# Mutating a minibinder against a Chloroflexota DinB superfamily protein

The target is a DinB superfamily protein from Chloroflexota.

Target sequence: MSERKAAIRRHLDQTRAEVLAIASQLREDDWEKPVQGEGGKWTARQVLAHLAAAEIGQMSRIQRVLAGERYMPEGFNLDVWNERQIQKRENQRVEDILKDLEASRQALLQLLDSLSEEQLDIEGQHAIGAMMTVEQMFYHLGNHERDHAAELRRALE

Starting binder sequence: GWQMSTESMEKFEDIIADSLRKAEGDPAKYFKLQADAFHAFYKDFAANATPEQKGEVEFMKMLDGYYKALAASP

Here is the predicted structure of the unmutated complex.
Amino acid sequence: MSERKAAIRRHLDQTRAEVLAIASQLREDDWEKPVQGEGGKWTARQVLAHLAAAEIGQMSRIQRVLAGERYMPEGFNLDVWNERQIQKRENQRVEDILKDLEASRQALLQLLDSLSEEQLDIEGQHAIGAMMTVEQMFYHLGNHERDHAAELRRALE
Amino acid sequence: GWQMSTESMEKFEDIIADSLRKAEGDPAKYFKLQADAFHAFYKDFAANATPEQKGEVEFMKMLDGYYKALAASP
Repeated sequence: MSERKAAIRRHLDQTRAEVLAIASQLREDDWEKPVQGEGGKWTARQVLAHLAAAEIGQMSRIQRVLAGERYMPEGFNLDVWNERQIQKRENQRVEDILKDLEASRQALLQLLDSLSEEQLDIEGQHAIGAMMTVEQMFYHLGNHERDHAAELRRALE
Repeated sequence: GWQMSTESMEKFEDIIADSLRKAEGDPAKYFKLQADAFHAFYKDFAANATPEQKGEVEFMKMLDGYYKALAASP
């Protein structure tokens, strides 16, 4: 494993551990409480569902960037996409969302392991609008996860 | 030039979600399932494509090849 890929893996392992640590502390009725954050009016369960959707979205985006898709589709709206993905998961139990997160992380890390050094340098537009390398997209996924873990932690007071 | 439409992008995300759930925690099985499901999607898309969608068809054809190669590489 290259040093660059090892560093990305350590980052992602750490941010996932932060999510799982706080998720283990939330009780059943805590998950239905609203939290302050990027979603504005999301419950803790919806924040977790958003993390599951975002990881899948990033796996899709990274694979398309690797295949040469430089820009996001015209008309893409991140806020609309976020709400739609949460609605698709509105009936998932927390344990089912956590299973999705585990499965997507294992696949994400396998994808990372398959990449060459040169592929980490390929650039594409992230869903937030900024141009990023594939390497930066992996780091952004972890930073985003960390921010939401902090948001969930604040829901405990 | 090369890109999916928003509609195709969301369909691909649905494929990823479904393949992950069916793979039951096995990444190799996931990539195989993703490749198979994308191939079926690509064939249907290409068969029904309008002339205006020709560029998207060519991008999806290249993705089909990429996913097959990814699934074959342990």

All structures and binding outcomes described here come from computation, and none has been measured.

## 1. A17F

A17, in the binder's first helix, only grazes target I56. With phenylalanine there, predicted affinity is essentially unchanged, and we keep the starting design. The ring does settle against I56, so there seems to be room for bulk but little reward for it.

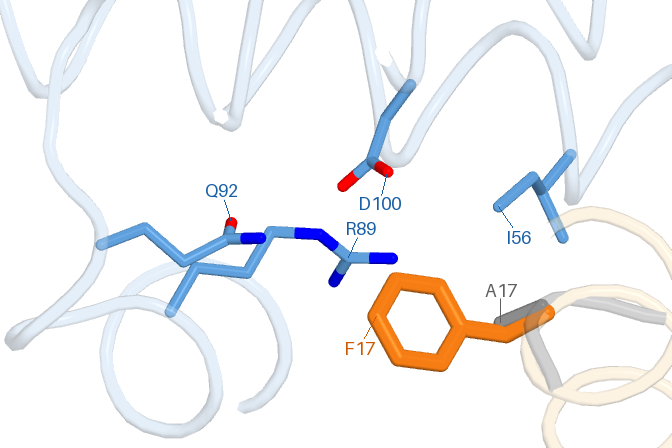
A17F beside target I56, R89, Q92 and D100, with the old side chain gray, the new one orange and target residues blue. Dashes in these pictures mark polar contacts in a single prediction; the discussion ignores those that don't recur across predictions.

## 2. E10K

Binder E10, also in helix 1, lies against target W81 and R84 and forms a salt bridge with the arginine. Reversing its charge is strongly disfavored by the calculation, so E10 stays. The lysine still reaches R84 but loses W81. The likely cost is an attractive ion pair turning into two adjacent positive charges.

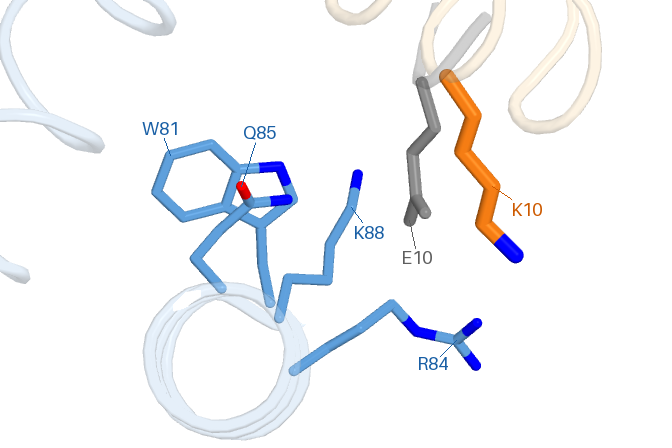
E10K with target W81, R84, Q85 and K88.

## 3. M4S and S5Y

In the binder's N-terminal loop, M4 rests on target R64 and hydrogen-bonds through its backbone to E69, while S5 brushes target P73. Predicted affinity decreases sharply with this pair, which is dropped. Y5 gains a hydrogen bond to target E69 and touches P73, but S4 has no lasting contact, and binder Q3 lets go of target E69 and Y71. The methionine may help seat the whole loop, though the two mutations cannot be separated.

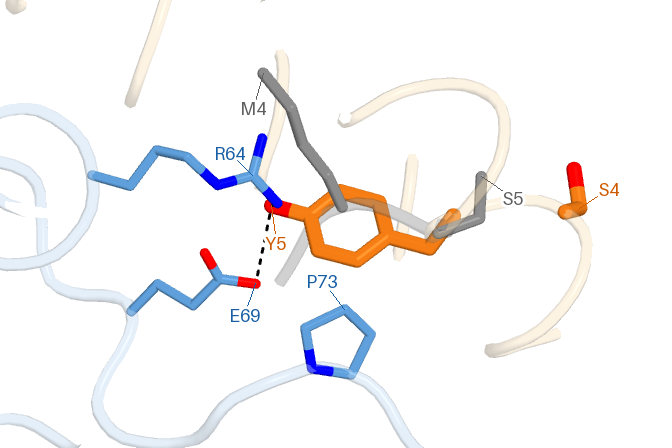
M4S and S5Y near target R64, E69 and P73.

## 4. W2G and T6L

Both original residues skim a target loop, W2 at G68, E69 and R70, and T6 at P73, E74 and F76. The calculation favors the double mutation, making it the best design so far. L6 now leans on target F76 and binder I16 reaches target M59, although binder E10 loses some packing. Leucine plausibly suits an aromatic neighbor better than threonine does, but removing the tryptophan may also contribute.

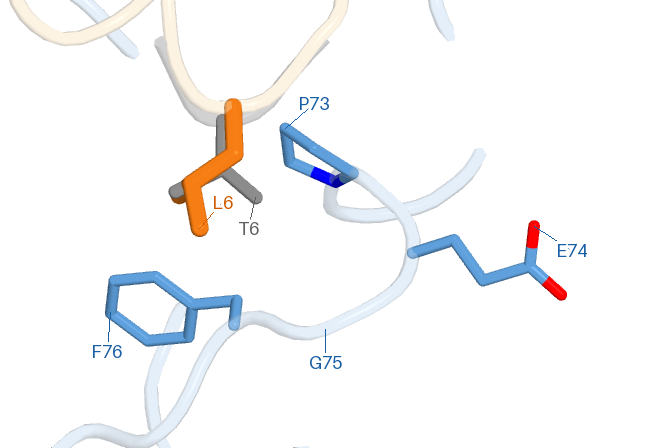
T6L alongside target P73, E74, G75 and F76.

## 5. M4Q and S5L

Binder M4 still engages target R64 and E69, and S5 sits at the edge of target P73. These replacements are expected to reduce affinity greatly, and we stay with design 4. Binder L5 and L6 both meet P73, but Q4 finds no stable partner and Q3 slips off target E69. Extra contact at position 5 apparently cannot make up for what the loop loses.

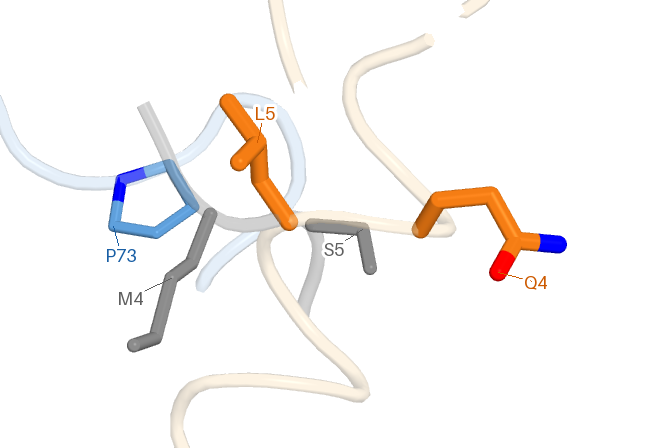
M4Q and S5L near target P73, with the old binder superimposed on the new pose.

## 6. M4R and F59V

Here M4, with its contacts to target R64 and E69, changes together with F59 in binder helix 3, which covers target R64, A67 and E69. The result is a large decrease in predicted affinity, and neither mutation is kept. R4 makes no persistent contact, perhaps repelled by target R64, and V59 retains only E69. All three polar replacements of M4 accompany large losses, which implicates the methionine, although each comes with a second mutation.

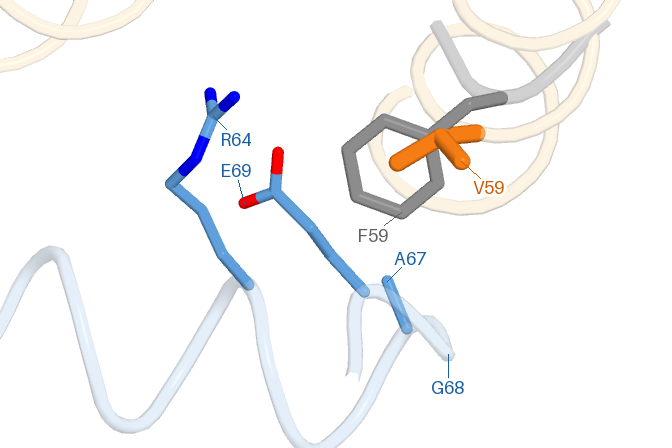
F59V facing target R64, A67, G68 and E69.

## 7. Q3R

Binder Q3 lies against target E69. Arginine leaves predicted affinity about where it was, so design 4 stands. R3 keeps E69, adds target Y71 and hydrogen-bonds to the backbone of M72. The contacts alone do not explain why this brings no benefit.

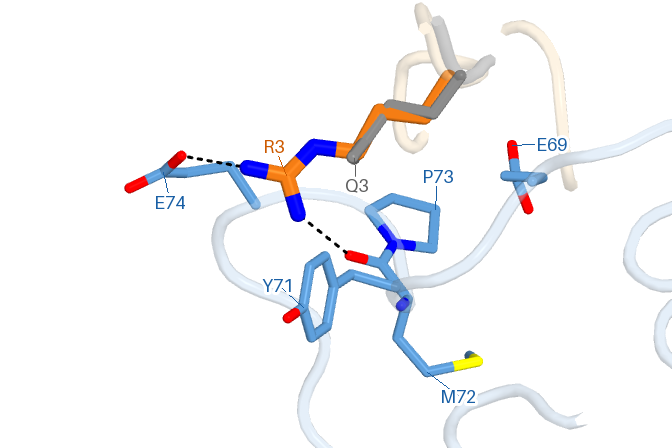
Q3R with target E69, Y71, M72, P73 and E74.

## 8. F12Y

F12 in binder helix 1 sits over target S60 and R64. Adding a hydroxyl is neither favored nor disfavored, and the mutation is not retained. Tyrosine keeps both partners without forming a hydrogen bond to the target, suggesting that either ring does the same job.

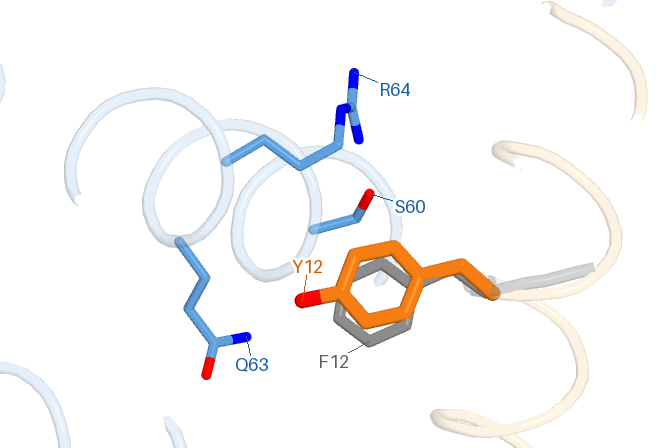
F12Y beside target S60, Q63 and R64.

## 9. Q3T and A17E

Binder Q3 contacts target E69, and A17 is just within reach of target I56. The calculation rates this pair level with design 4, which we keep. T3 preserves the E69 contact, while E17 meets I56 and forms salt bridges with target K88 and R89. It also approaches target D100, whose negative charge may cancel the gain.

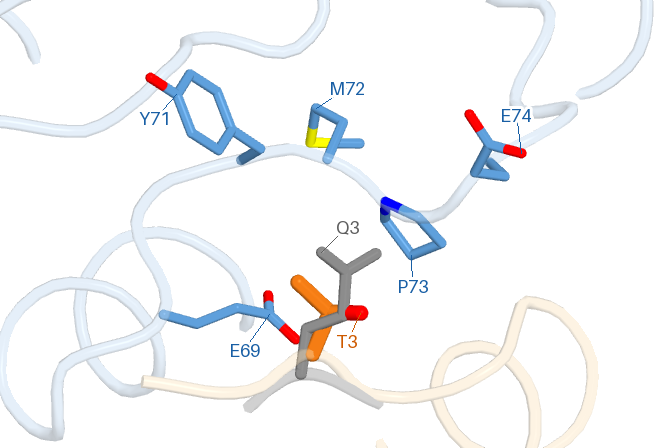
Q3T along target E69, Y71, M72, P73 and E74.

## 10. R21S and F31N

Binder R21 pairs with target D100 but lies near the positive R89, while F31 in binder helix 2 contacts target A107, Q110 and L111. Predicted affinity hardly moves, and the pair is set aside. S21 disengages, and N31 hydrogen-bonds to Q110. Losing an attraction along with a repulsion could be an even trade, and the new bond may offset the lost ring.

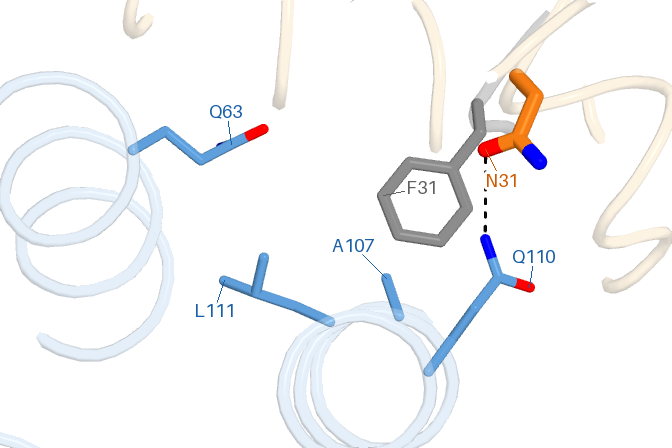
F31N with target Q63, A107, Q110 and L111.

## 11. Q3G

This mutation removes the side chain that binder Q3 rests on target E69. No appreciable change in affinity is expected, and design 4 remains the best design so far. Glycine makes only glancing contact with E69. Since arginine and threonine are tolerated too, this side chain probably contributes little.

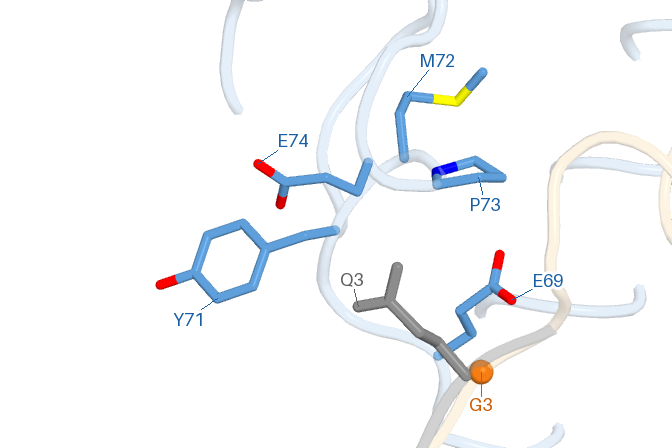
Q3G near target E69, Y71, M72, P73 and E74.

## 12. L20V and M62I

Binder L20 nestles among target I56, A103 and S104, and M62 in helix 3 brushes target A67. The calculation shows no clear preference, so neither mutation carries forward. V20 loses I56, but binder A17 picks it up and I62 closes on A67. These small shifts in nonpolar contact may balance out.

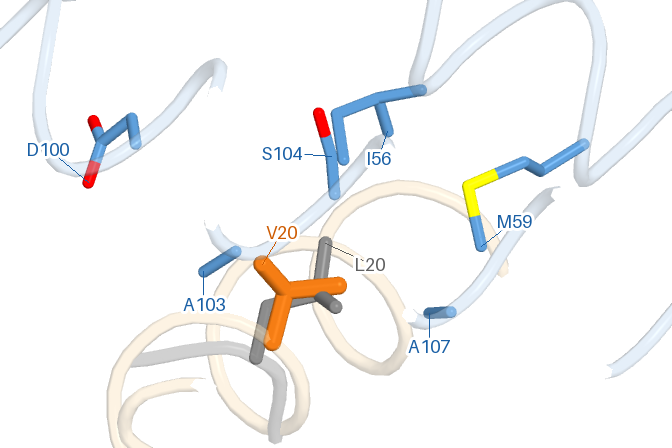
L20V among target I56, M59, A103 and S104.

## 13. L6Y and P74Q

Binder L6 touches target F76, whereas the binder's terminal P74 has no regular partner. Predicted affinity increases, and this becomes the best design so far. Y6 spreads across target P73, G75 and F76, and Q74 hydrogen-bonds to target Q110. A flat ring may cover this loop better than leucine does, but either mutation could account for the gain.

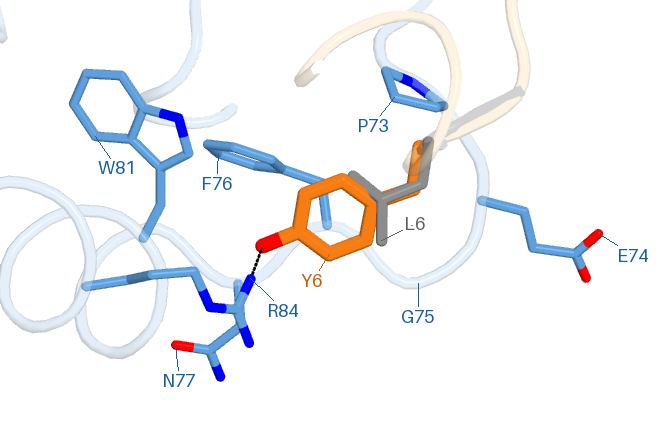
L6Y against target P73, G75, F76 and W81.

## 14. Y30F

Y30 in binder helix 2 lies on target M59 and A107. Removing its hydroxyl is expected to enhance affinity, and we carry F30 forward in the best design so far. The ring keeps the same nonpolar partners, so it may benefit from no longer burying a polar group. Packing also shifts elsewhere: binder E10, D14 and Y66 gain contact with target W81, K88 and Q63 respectively, while binder M4 comes off target R64 and binder F12 disengages.

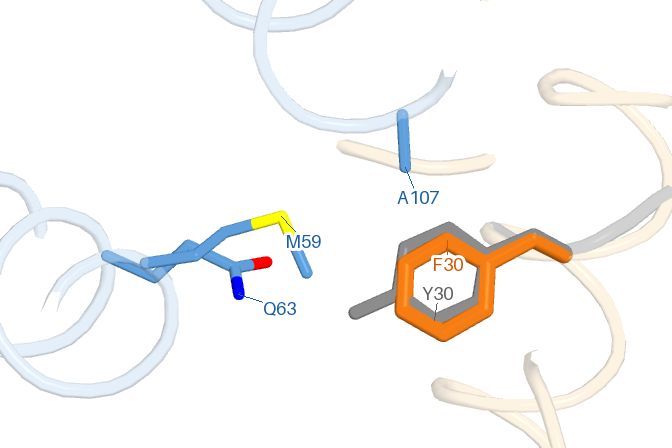
Y30F beside target M59, Q63 and A107.

## 15. G2N and I16W

Binder G2 hardly reaches target E69, while I16 fits against target I56 and S60. This combination is disfavored by the calculation, leaving design 14 in place. N2 stays peripheral, but W16 adds target M59 and a hydrogen bond to Q63, and binder F30 loses M59. The bulky indole may be crowding out a useful neighbor, though an effect of G2N cannot be excluded.

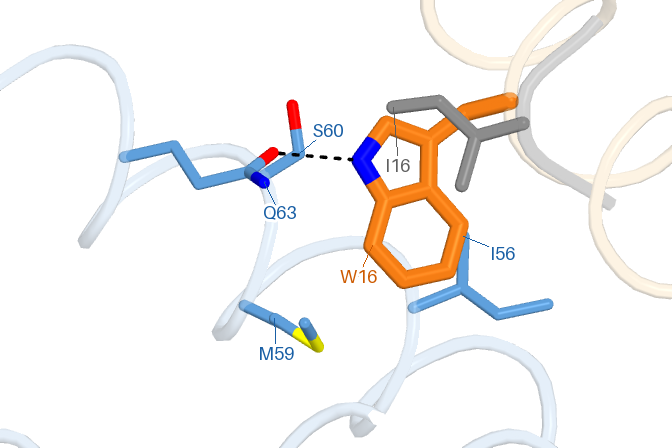
I16W with target I56, M59, S60 and Q63.

## 16. Y6F

Binder Y6 spans target P73, G75 and F76. Phenylalanine gives much the same predicted affinity, so the tyrosine stays. F6 holds F76 and exchanges the other two partners for target W81. The hydroxyl therefore looks dispensable.

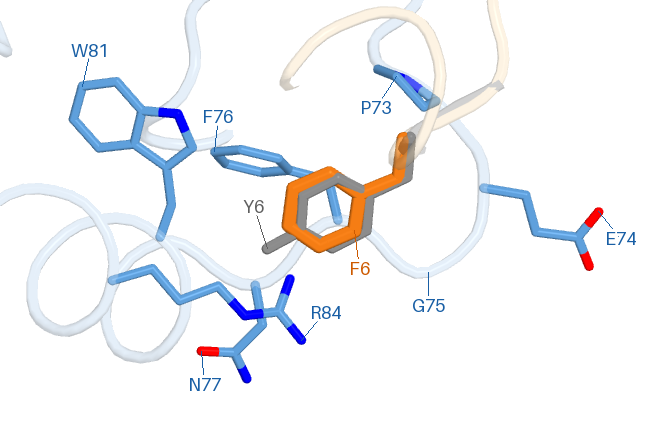
Y6F near target P73, G75, F76 and W81.

## 17. F12Y and M62P

In design 14, binder F12 has no consistent target contact, and M62 rests on target A67. Mutating both decreases predicted affinity, and the pair is discarded. Y12 only skims target S60 and Q63, and P62 loses A67. Proline is the likelier cause, since it lacks the backbone NH that helix 3 needs, and F12Y alone was neutral in an earlier background.

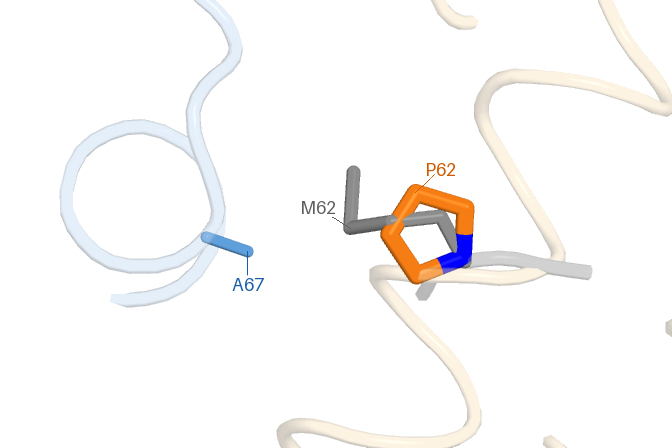
M62P opposite target A67.

## 18. E13L and I16A

Binder E13 lies against target W81 and hydrogen-bonds to it, while I16 contacts target I56 and S60. Predicted affinity holds steady, and we keep design 14. L13 stays on W81 without the hydrogen bond, and A16 falls out of contact. A more hydrophobic partner for W81 might compensate, as might the new contact between binder M9 and target M72.

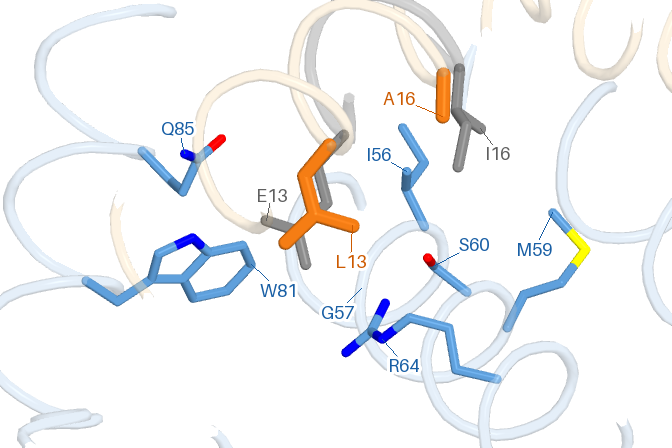
E13L and I16A with target I56, S60, R64 and W81.

## 19. F31H and Y67S

Binder F31 meets target A107, Q110 and L111, and Y67 in helix 3 leans on target Q63. The calculation finds little difference, and the mutations are not adopted. H31 keeps Q110 and hydrogen-bonds to the backbone of A107, while S67 loses Q63. As with asparagine at position 31, a polar contact may stand in for lost packing.

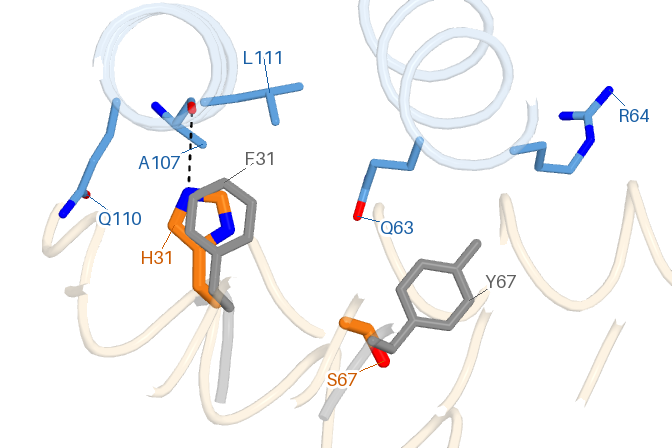
F31H and Y67S near target Q63, A107, Q110 and L111.

## What the predictions favor against this target

Design 14 is the best overall. It carries W2G, T6Y (by way of leucine), Y30F and P74Q, and its predicted affinity is far higher than that of the starting design, with a confidently modelled interface.

Final binder sequence: GGQMSYESMEKFEDIIADSLRKAEGDPAKFFKLQADAFHAFYKDFAANATPEQKGEVEFMKMLDGYYKALAASQ

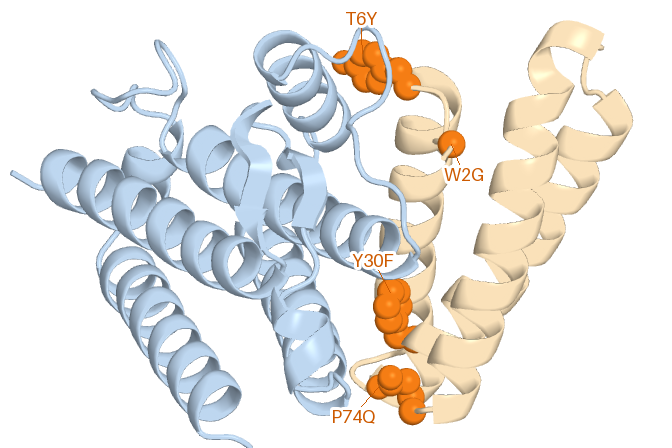
The final complex, with the target pale blue, the binder pale orange and side chains that differ from the start as orange spheres.

The clearest preferences come from single mutations: an acidic residue at binder position 10, facing target R84, and phenylalanine over tyrosine at position 30, against target M59 and A107. Paired mutations suggest keeping methionine at position 4, beside target E69. They also support an aromatic ring at position 6, over target F76, with glycine at position 2 and a glutamine at position 74 that can hydrogen-bond to target Q110 and S114, though the individual contributions are unresolved.

Binder M9 on target R64, P73 and F76, binder D14 on target K88, and binder Y66 on target Q63, L66 and A67 also form part of the modelled interface, but are untested. Binder positions 3, 12, 13, 17, 20, 21, 31 and 67 tolerate substitution, some only tested in pairs, and added contacts do not reliably raise predicted affinity.

The predictions argue against a positive charge at binder position 10 and, less directly, against polar replacements for M4, tryptophan at position 16 and proline within helix 3. Shrinking binder F59 also remains suspect, since it is tried only alongside a change at M4.